Changing a minibinder against a LOG family protein

The target is a LOG family protein from a Calditrichota bacterium.

Target sequence: MNKLKIIGVMGSGNDEHLEFSEPLGKWIAESGFHLLTGGGGSGVMQVVSKTFVETKKRSGLSLGVIPGKVENRKYKSHSGYPNPWIEVPLYTHLPFSGKKGTDPLSRNHINILSADYIVVLPGSYGTISEVELALQYNKPAVGFYKNFLLLTKMNIKIPHFNKLEEVSDYILKRIKI

Starting minibinder: MYTATVIPAGADDDSDDAVILTANYLAEAVEQVFEYNEETGGDYRVTIRDEDGEATHEFPIEN

This is the structural model for those sequences.
Amino acid sequence: MNKLKIIGVMGSGNDEHLEFSEPLGKWIAESGFHLLTGGGGSGVMQVVSKTFVETKKRSGLSLGVIPGKVENRKYKSHSGYPNPWIEVPLYTHLPFSGKKGTDPLSRNHINILSADYIVVLPGSYGTISEVELALQYNKPAVGFYKNFLLLTKMNIKIPHFNKLEEVSDYILKRIKI
Amino acid sequence: MYTATVIPAGADDDSDDAVILTANYLAEAVEQVFEYNEETGGDYRVTIRDEDGEATHEFPIEN
């Protein structure tokens, strides 16, 4: 049996971007992939995780790589992590994310390295950190958005589409199964 | 450590009007650049360099 491939999803920690995040979660589930996120309790991570889990026709699991730290020999995850739609939380001692998301002690490195393909939804400076890591590690990535203003302003070019079927076709032709 | 050099659009690269912004992370440097532009409203050429001095991003700001 071939192992299921992992689709990593990144995007706004605050804005849900429902026109993209909801259909994406369903598509990942129905297409037979694992979903990988940072496990956050708001925005894109929450919506994609929820719609993935709520999709009845699926083979994969909702994975989350959870930021946390060890102090005085005790572990604490970040408040609000994992969201309820993370079926397999992978707890880390890596406390950084967001604007510090490229730090060696950021769990974002695990997310980017572990994904077989990455989907980028609109976001802000924290999402830029994750895009930077995807580029650094030469991870395949595709944008699912109409506009991602910050990427445009920075002249960062990634392939992107505003229709799910185009994202689906792009990934399925390129992801190794 | 990232260094963002923010130069007025018509100025030479060594202009006295260049502003140097530094941060430990790319995202923080980018945030500082756009905060600077929000405060000043000018047209700029931006170059962000990593700690090895390699230019990693170059883009204009136009208002």
């Amino acid at each position: 049996m071939n192992k299921l491939k992992i689709i990593g999803v990144m995007g706004s920690g605050n804005d849900e971007h429902l026109e993209f995040s909801e259909p994406l979660g369903k598509w990942i589930a129905e297409s037979g992939f694992h979903l990988l996120t940072g496990g956050g309790g708001s925005g894109v991570m929450q919506v994609v995780s929820k719609t993935f889990v709520e999709t009845k026709k699926r083979s994969g699991l909702s994975l989350g790589v959870i930021p946390g730290k060890v102090e005085n020999r005790k572990y604490k995850s970040h408040s609000g992590y994992p969201n309820p739609w993370i079926e397999v939380p992978l707890y880390t001692h890596l406390p950084f994310s967001g604007k510090k998301g490229t730090d060696p002690l950021s769990r974002n490195h695990i997310n980017i390295l572990s994904a077989d393909y990455i989907v980028v939804l609109p976001g802000s400076y924290g999402t830029i950190s994750e895009v930077e890591l995807a580029l650094q590690y030469n991870k395949p990535a595709v944008g699912f958005y109409k506009n991602f203003l910050l990427l445009t302003k920075m002249n960062i070019k990634i392939p992107h589409f505003n229709k799910l079927e185009e994202v689906s076709d792009y990934i399925l032709k390129r992801i190794k199964i | 450590m990232y260094t963002a050099t923010v130069i007025p659009a018509g100025a030479d690269d060594d202009s006295d009007d260049a502003v140097i912004l530094t941060a430990n992370y790319l995202a923080e440097a980018v945030e500082q650049v756009f905060e600077y532009n929000e405060e000043t409203g000018g047209d700029y050429r931006v170059t962000i360099r990593d700690e090895d001095g390699e230019a990693t991003h170059e883009f204009p700001i136009e208002n």

All structures here are computed, so every effect on binding is a prediction and not a measurement.

The first step makes Val30→Leu and Glu31→Val in the binder's first helix. Val30 rests against target Tyr125 and Met154, while Glu31 lies along target Tyr125 and Lys99, forming a salt bridge with the lysine. The pair ranks far worse than the starting design, which remains the reference, meaning the best design so far. The model cannot place the variant reliably. Crowding by leucine and loss of the charge pair are both plausible causes.

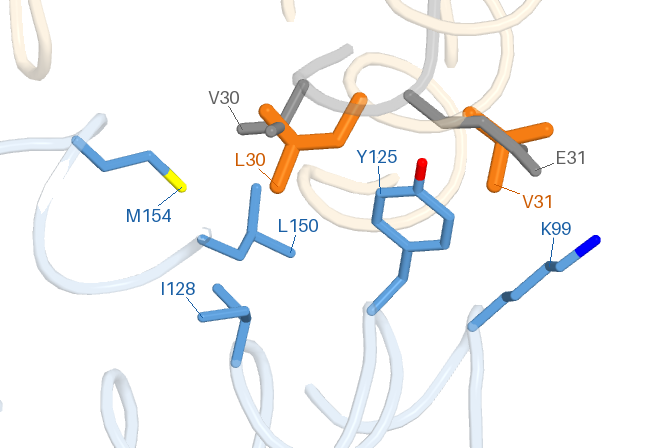
Val30→Leu and Glu31→Val near target Lys99, Tyr125 and Met154, with old side chains gray, new ones orange and target residues blue. Here and below, any dashes link polar atoms that lie close in one sampled model; the text counts only contacts that most of the models share.

Next comes Pro60→Val in the binder's fourth strand, where the proline grazes target Lys153 and Asn155. It underperforms in silico and is dropped. Valine brushes only Lys153, and binder Tyr2 loses a hydrogen bond to target Glu132. Proline may help by stiffening the strand, though these faint contacts explain little.

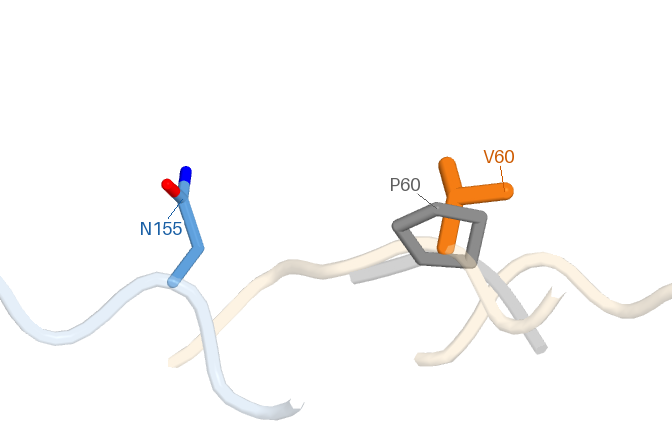
Pro60→Val beside target Asn155.

Leu26→Met alters a binder helix residue that leans on target Glu132. This change is expected to enhance affinity, and it becomes the reference. Methionine keeps that contact and also reaches target Ile128, while the hydrogen bond to Glu132 passes from binder Tyr2 to binder His57. The longer, flexible side chain probably helps by covering more nonpolar surface.

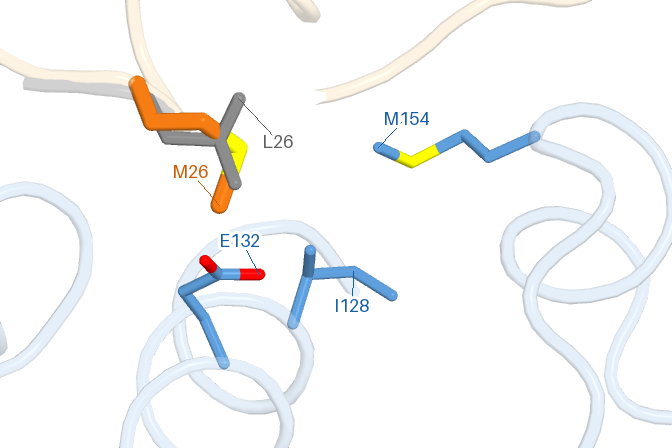
Leu26→Met with target Ile128, Glu132 and Met154.

Thr47→Val falls in the binder's third strand, at a residue with no lasting hold on the target. The variant ranks about level with the reference and is not adopted. Valine stays clear of the target too, so swapping a hydroxyl for a methyl seems to matter little here.

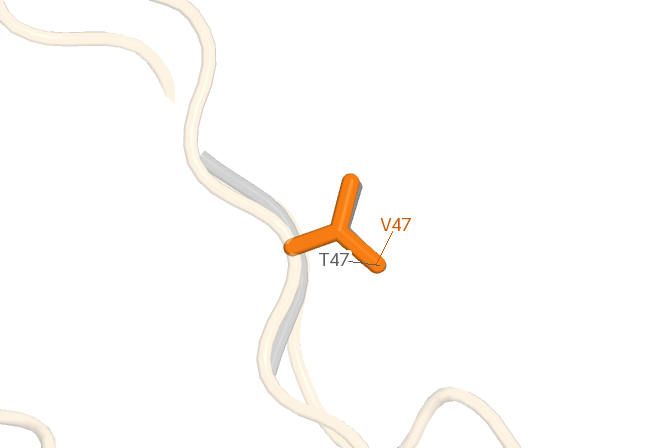
Thr47→Val, with no target residue close enough to draw.

The following step combines Tyr2→Lys and His57→Tyr. In the reference, Tyr2 in the binder's first strand has no consistent target partner, while His57 in the fourth hydrogen-bonds to target Glu132 and contacts Met154 and Ile156. The combination underperforms badly in silico and is discarded. No trustworthy binding mode emerges, and this step alone cannot separate the loss of an aromatic ring at position 2 from the loss of the histidine.

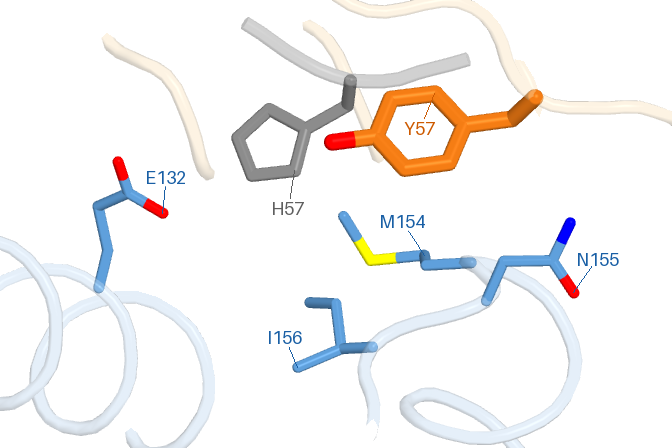
His57→Tyr, overlaid on the earlier design's pose, with target Glu132, Met154 and Ile156.

Ala27→Met lengthens a small binder helix residue tucked against target Lys99 and Tyr125. It is expected to reduce affinity sharply, so alanine stays. Methionine adds a contact with target Ile128, and binder Phe34 and His57 pick up contacts too. However, binder Tyr25 loses its hydrogen bond to target Asp103, and binder Phe59 leaves target Lys153. The extra bulk probably shifts how the binder sits, costing more than the new contacts return.

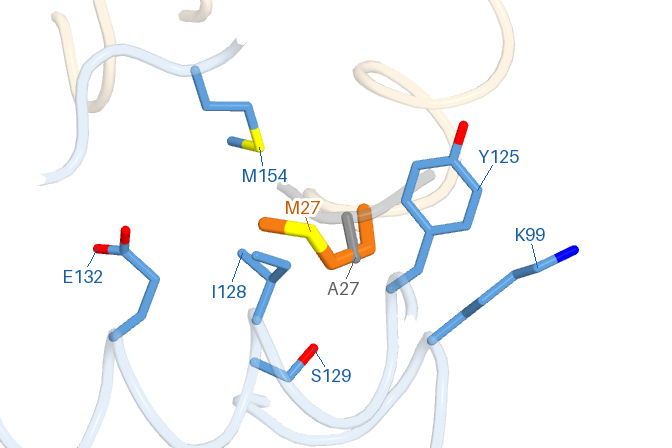
Ala27→Met among target Lys99, Tyr125 and Ile128.

Met26→Leu is then paired with Glu38→Asp. Binder Met26 touches target Ile128 and Glu132, whereas Glu38, further along the helix, does not engage the target. This version ranks worse and is set aside. Leucine keeps only the Glu132 contact, and aspartate finds no partner. Losing Ile128 fits the earlier comparison at position 26, although aspartate, a poorer helix former, may contribute.

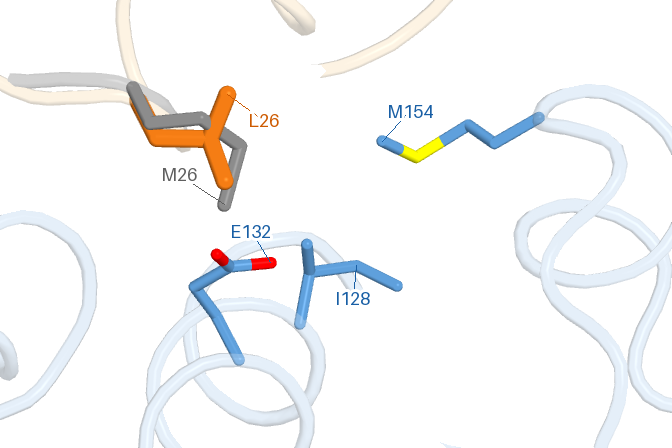
Met26→Leu with target Ile128, Glu132 and Met154.

Another step makes Met26→Leu together with Val30→Ala, changing the binder residue on target Ile128 and Glu132 and the one on target Tyr125 and Met154. It outperforms the reference in silico, and both changes carry forward. Leucine again gives up Ile128, but alanine keeps both of valine's partners. Binder Phe34 now also reaches Tyr125 and Met154, while binder His57 loses Met154.

Since Ala30 is now the only difference from the starting design, the gain can be traced to it. A smaller side chain probably lets the helix settle closer and brings the Phe34 ring further onto the target.

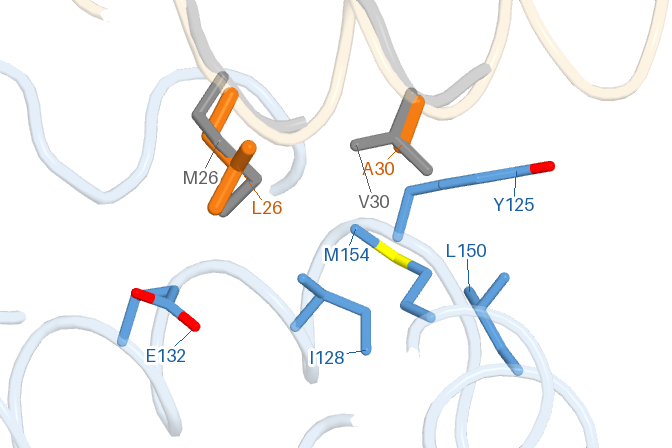
Val30→Ala and Met26→Leu with target Tyr125, Ile128, Glu132 and Met154.

Glu28→Trp and Phe34→Gly both fall in the same binder helix. Glu28 only skims target Lys99 and Lys100, while Phe34 nestles among target Tyr125, Leu150, Lys153 and Met154. A large drop in affinity is expected, and the pair is rejected. The model gives no dependable complex. Glycine removes a well-surrounded ring and tends to destabilize helices, making it the likelier cause, but the bulky tryptophan cannot be cleared.

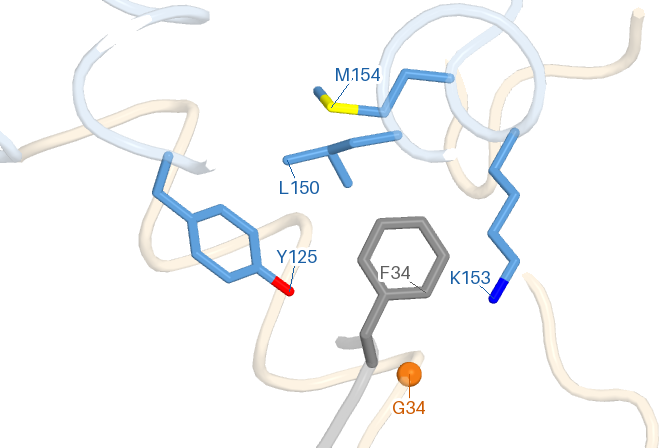
Phe34→Gly, overlaid on the earlier design's pose, with target Tyr125, Leu150, Lys153 and Met154.

Ile48→Val trims a residue in the binder's third strand that just reaches target Met154. The result ranks worse, so isoleucine is retained. Valine falls short of the target, while binder Glu28 settles against target Lys99. The missing carbon may have supported the nonpolar patch around Met154 or the binder's own core, but so light a contact does not settle the reason.

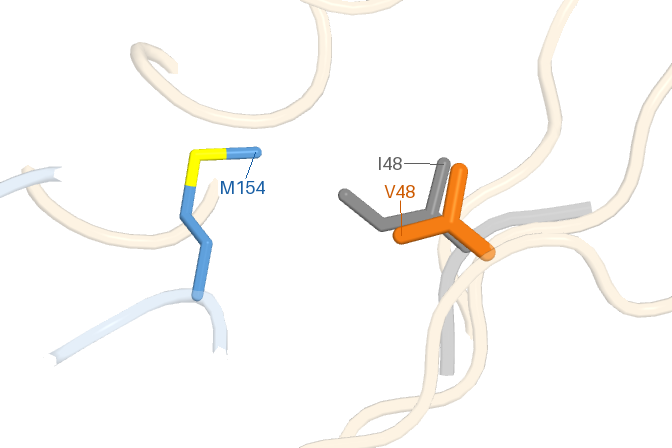
Ile48→Val near target Met154.

Phe59→Asp changes a ring in the binder's fourth strand that lies against target Lys153 and Met154. In silico it underperforms by a wide margin and is not kept. Its position on the target becomes uncertain. Aspartate could in principle pair with the lysine, but this site appears to want a nonpolar surface against the methionine and the lysine's carbon chain.

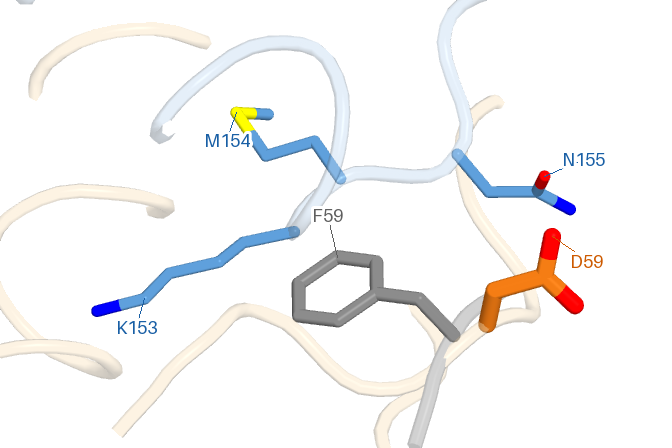
Phe59→Asp, overlaid on the earlier design's pose, with target Lys153, Met154 and Asn155.

Ala27→Ser and Ala30→Ile replace the binder alanines facing target Tyr125, the former also touching target Lys99 and the latter Met154. Together they rank far worse, and both alanines stay. No convincing docked arrangement is found. Isoleucine puts bulk where shrinking valine helped, and serine brings a hydroxyl into a snug spot, so either could be responsible.

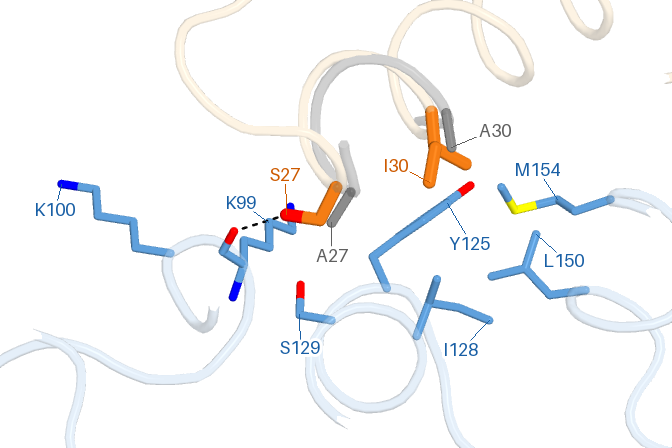
Ala27→Ser and Ala30→Ile with target Lys99, Tyr125 and Met154.

Tyr25→Arg sits in the loop just before the binder's first helix. The tyrosine lies against target Lys100 and Asp103 and hydrogen-bonds to the aspartate. The change is expected to reduce affinity greatly and is abandoned. The variant has no well-defined placement. Arginine might seem a natural partner for Asp103, but it lacks tyrosine's rigid ring and hydroxyl, and it would bring positive charge near target Lys99 and Lys100.

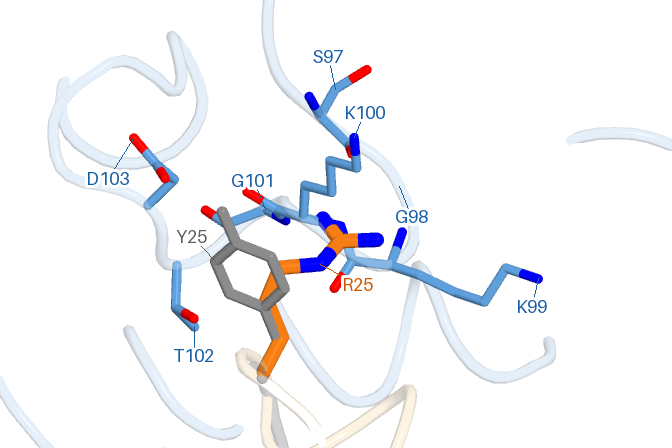
Tyr25→Arg, overlaid on the earlier design's pose, beside the target loop containing Lys99, Lys100 and Asp103.

Ile7→Thr, in the binder's first strand, comes with Asp52→Asn, in a loop. Neither original residue makes a persistent target contact. Expected affinity is essentially unchanged, and the reference stands. The replacements do not engage the target either, which probably explains the tolerance.

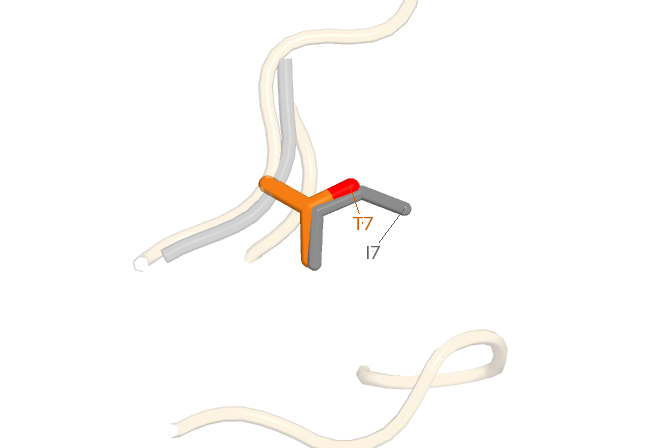
Ile7→Thr, with no target residue near enough to show.

His57→Tyr is now made alone. In the current reference, this binder histidine hydrogen-bonds to target Glu132 and rests on target Ile156. The variant ranks better and takes over as the reference. Tyrosine gives up that hydrogen bond but stays on Ile156, and the backbone of binder Glu58 gains a hydrogen bond to target Asn155.

The larger ring may suit the isoleucine and seat the strand better. This also points to Tyr2→Lys as the trouble in the earlier pairing, although positions 26 and 30 were different then.

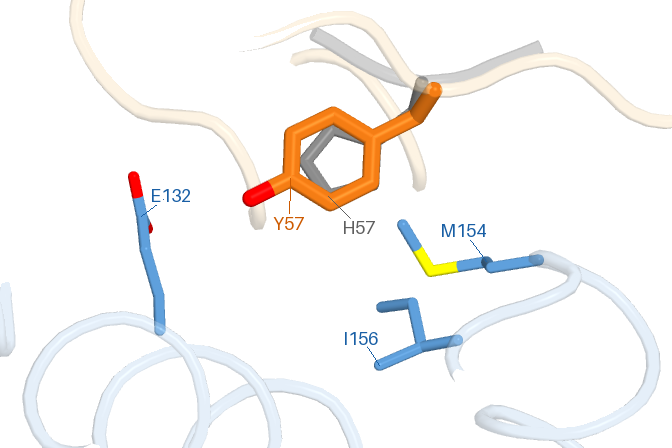
His57→Tyr with target Glu132, Met154 and Ile156.

Tyr57→Glu changes the same binder position, whose ring now rests on target Ile156. It underperforms heavily in silico, so tyrosine remains. The model cannot settle on a bound orientation. Unlike histidine and tyrosine, glutamate offers the isoleucine no ring, and its negative charge may be repelled by target Glu132.

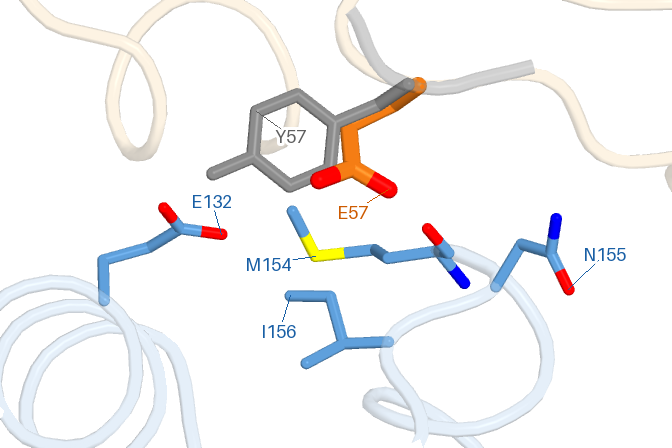
Tyr57→Glu with target Glu132, Met154, Asn155 and Ile156.

Tyr2→Phe removes the binder hydroxyl that, in this reference, hydrogen-bonds to target Glu132. The two designs rank about the same, and the tyrosine is left in place. Phenylalanine makes only glancing contact with Glu132, so the hydrogen bond appears dispensable as long as a ring remains.

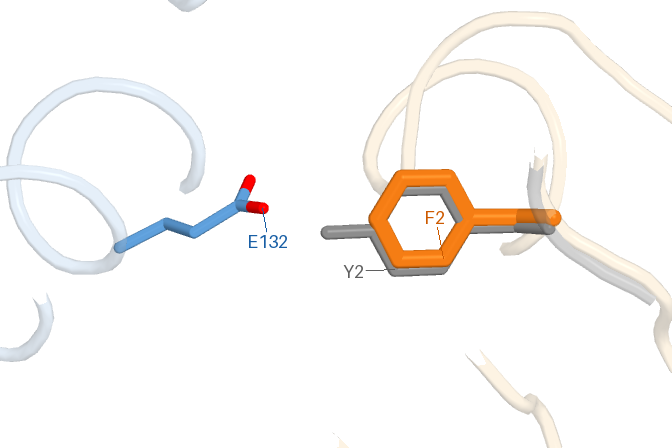
Tyr2→Phe beside target Glu132.

Tyr25→Phe and Phe34→Tyr take a hydroxyl from one binder ring and add one to another. Tyr25 touches target Lys100 and hydrogen-bonds to Asp103, while Phe34 is surrounded by target Tyr125, Leu150, Lys153 and Met154. This pair ranks far worse and is not carried forward. The predicted complex is too uncertain to read contacts from. Phe25 cannot make the hydrogen bond, and Tyr34 would push a polar group into a mostly nonpolar patch, so either or both may be at fault.

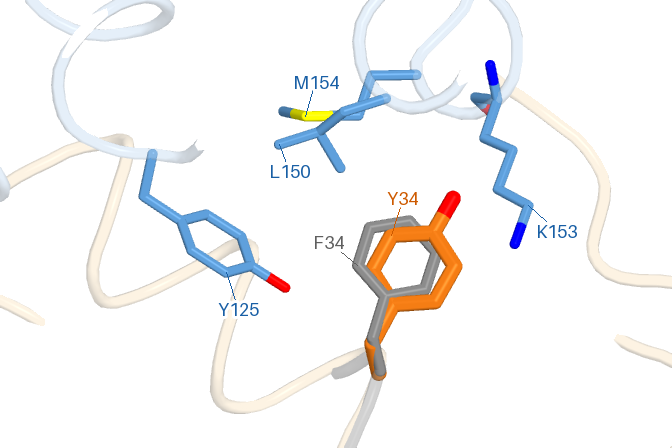
Phe34→Tyr with target Tyr125, Leu150, Lys153 and Met154.

The best design overall is the starting sequence with Val30→Ala and His57→Tyr. It ranks far better than the start, and its interface is predicted with confidence.

Final minibinder: MYTATVIPAGADDDSDDAVILTANYLAEAAEQVFEYNEETGGDYRVTIRDEDGEATYEFPIEN

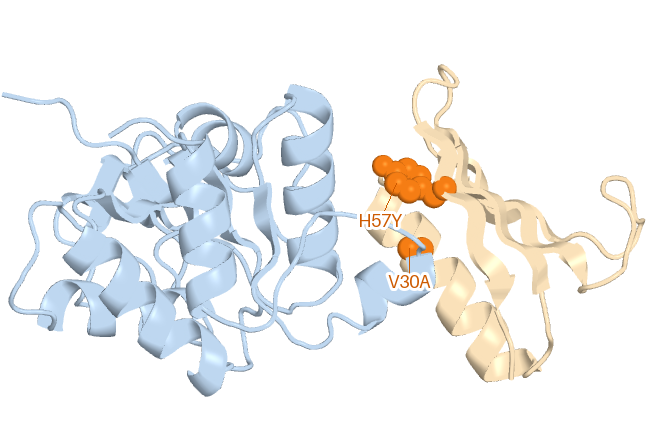
The final complex, with the target pale blue, the binder pale orange and the side chains that differ from the start as orange spheres.

For this target, the predictions favor a helix that sits close to Tyr125 and Met154, with alanine at binder positions 27 and 30 and phenylalanine at 34 reaching target Leu150 and Lys153. Binder position 26 takes leucine or methionine. Methionine does better alongside Val30 but is untested with Ala30. The best design also keeps Tyr25 hydrogen-bonded to target Asp103 and Glu31 paired with target Lys99, though Glu31, like Phe34, is never changed alone.

Along the binder's fourth strand, the predictions favor tyrosine at 57 over target Ile156 and phenylalanine at 59 against target Lys153 and Met154, with the Glu58 backbone bonded to target Asn155. Binder Pro60 and Ile48 are worth retaining, and either tyrosine or phenylalanine serves at position 2. They argue against bulk at 27 or 30, acidic side chains at 57 or 59, and arginine at 25.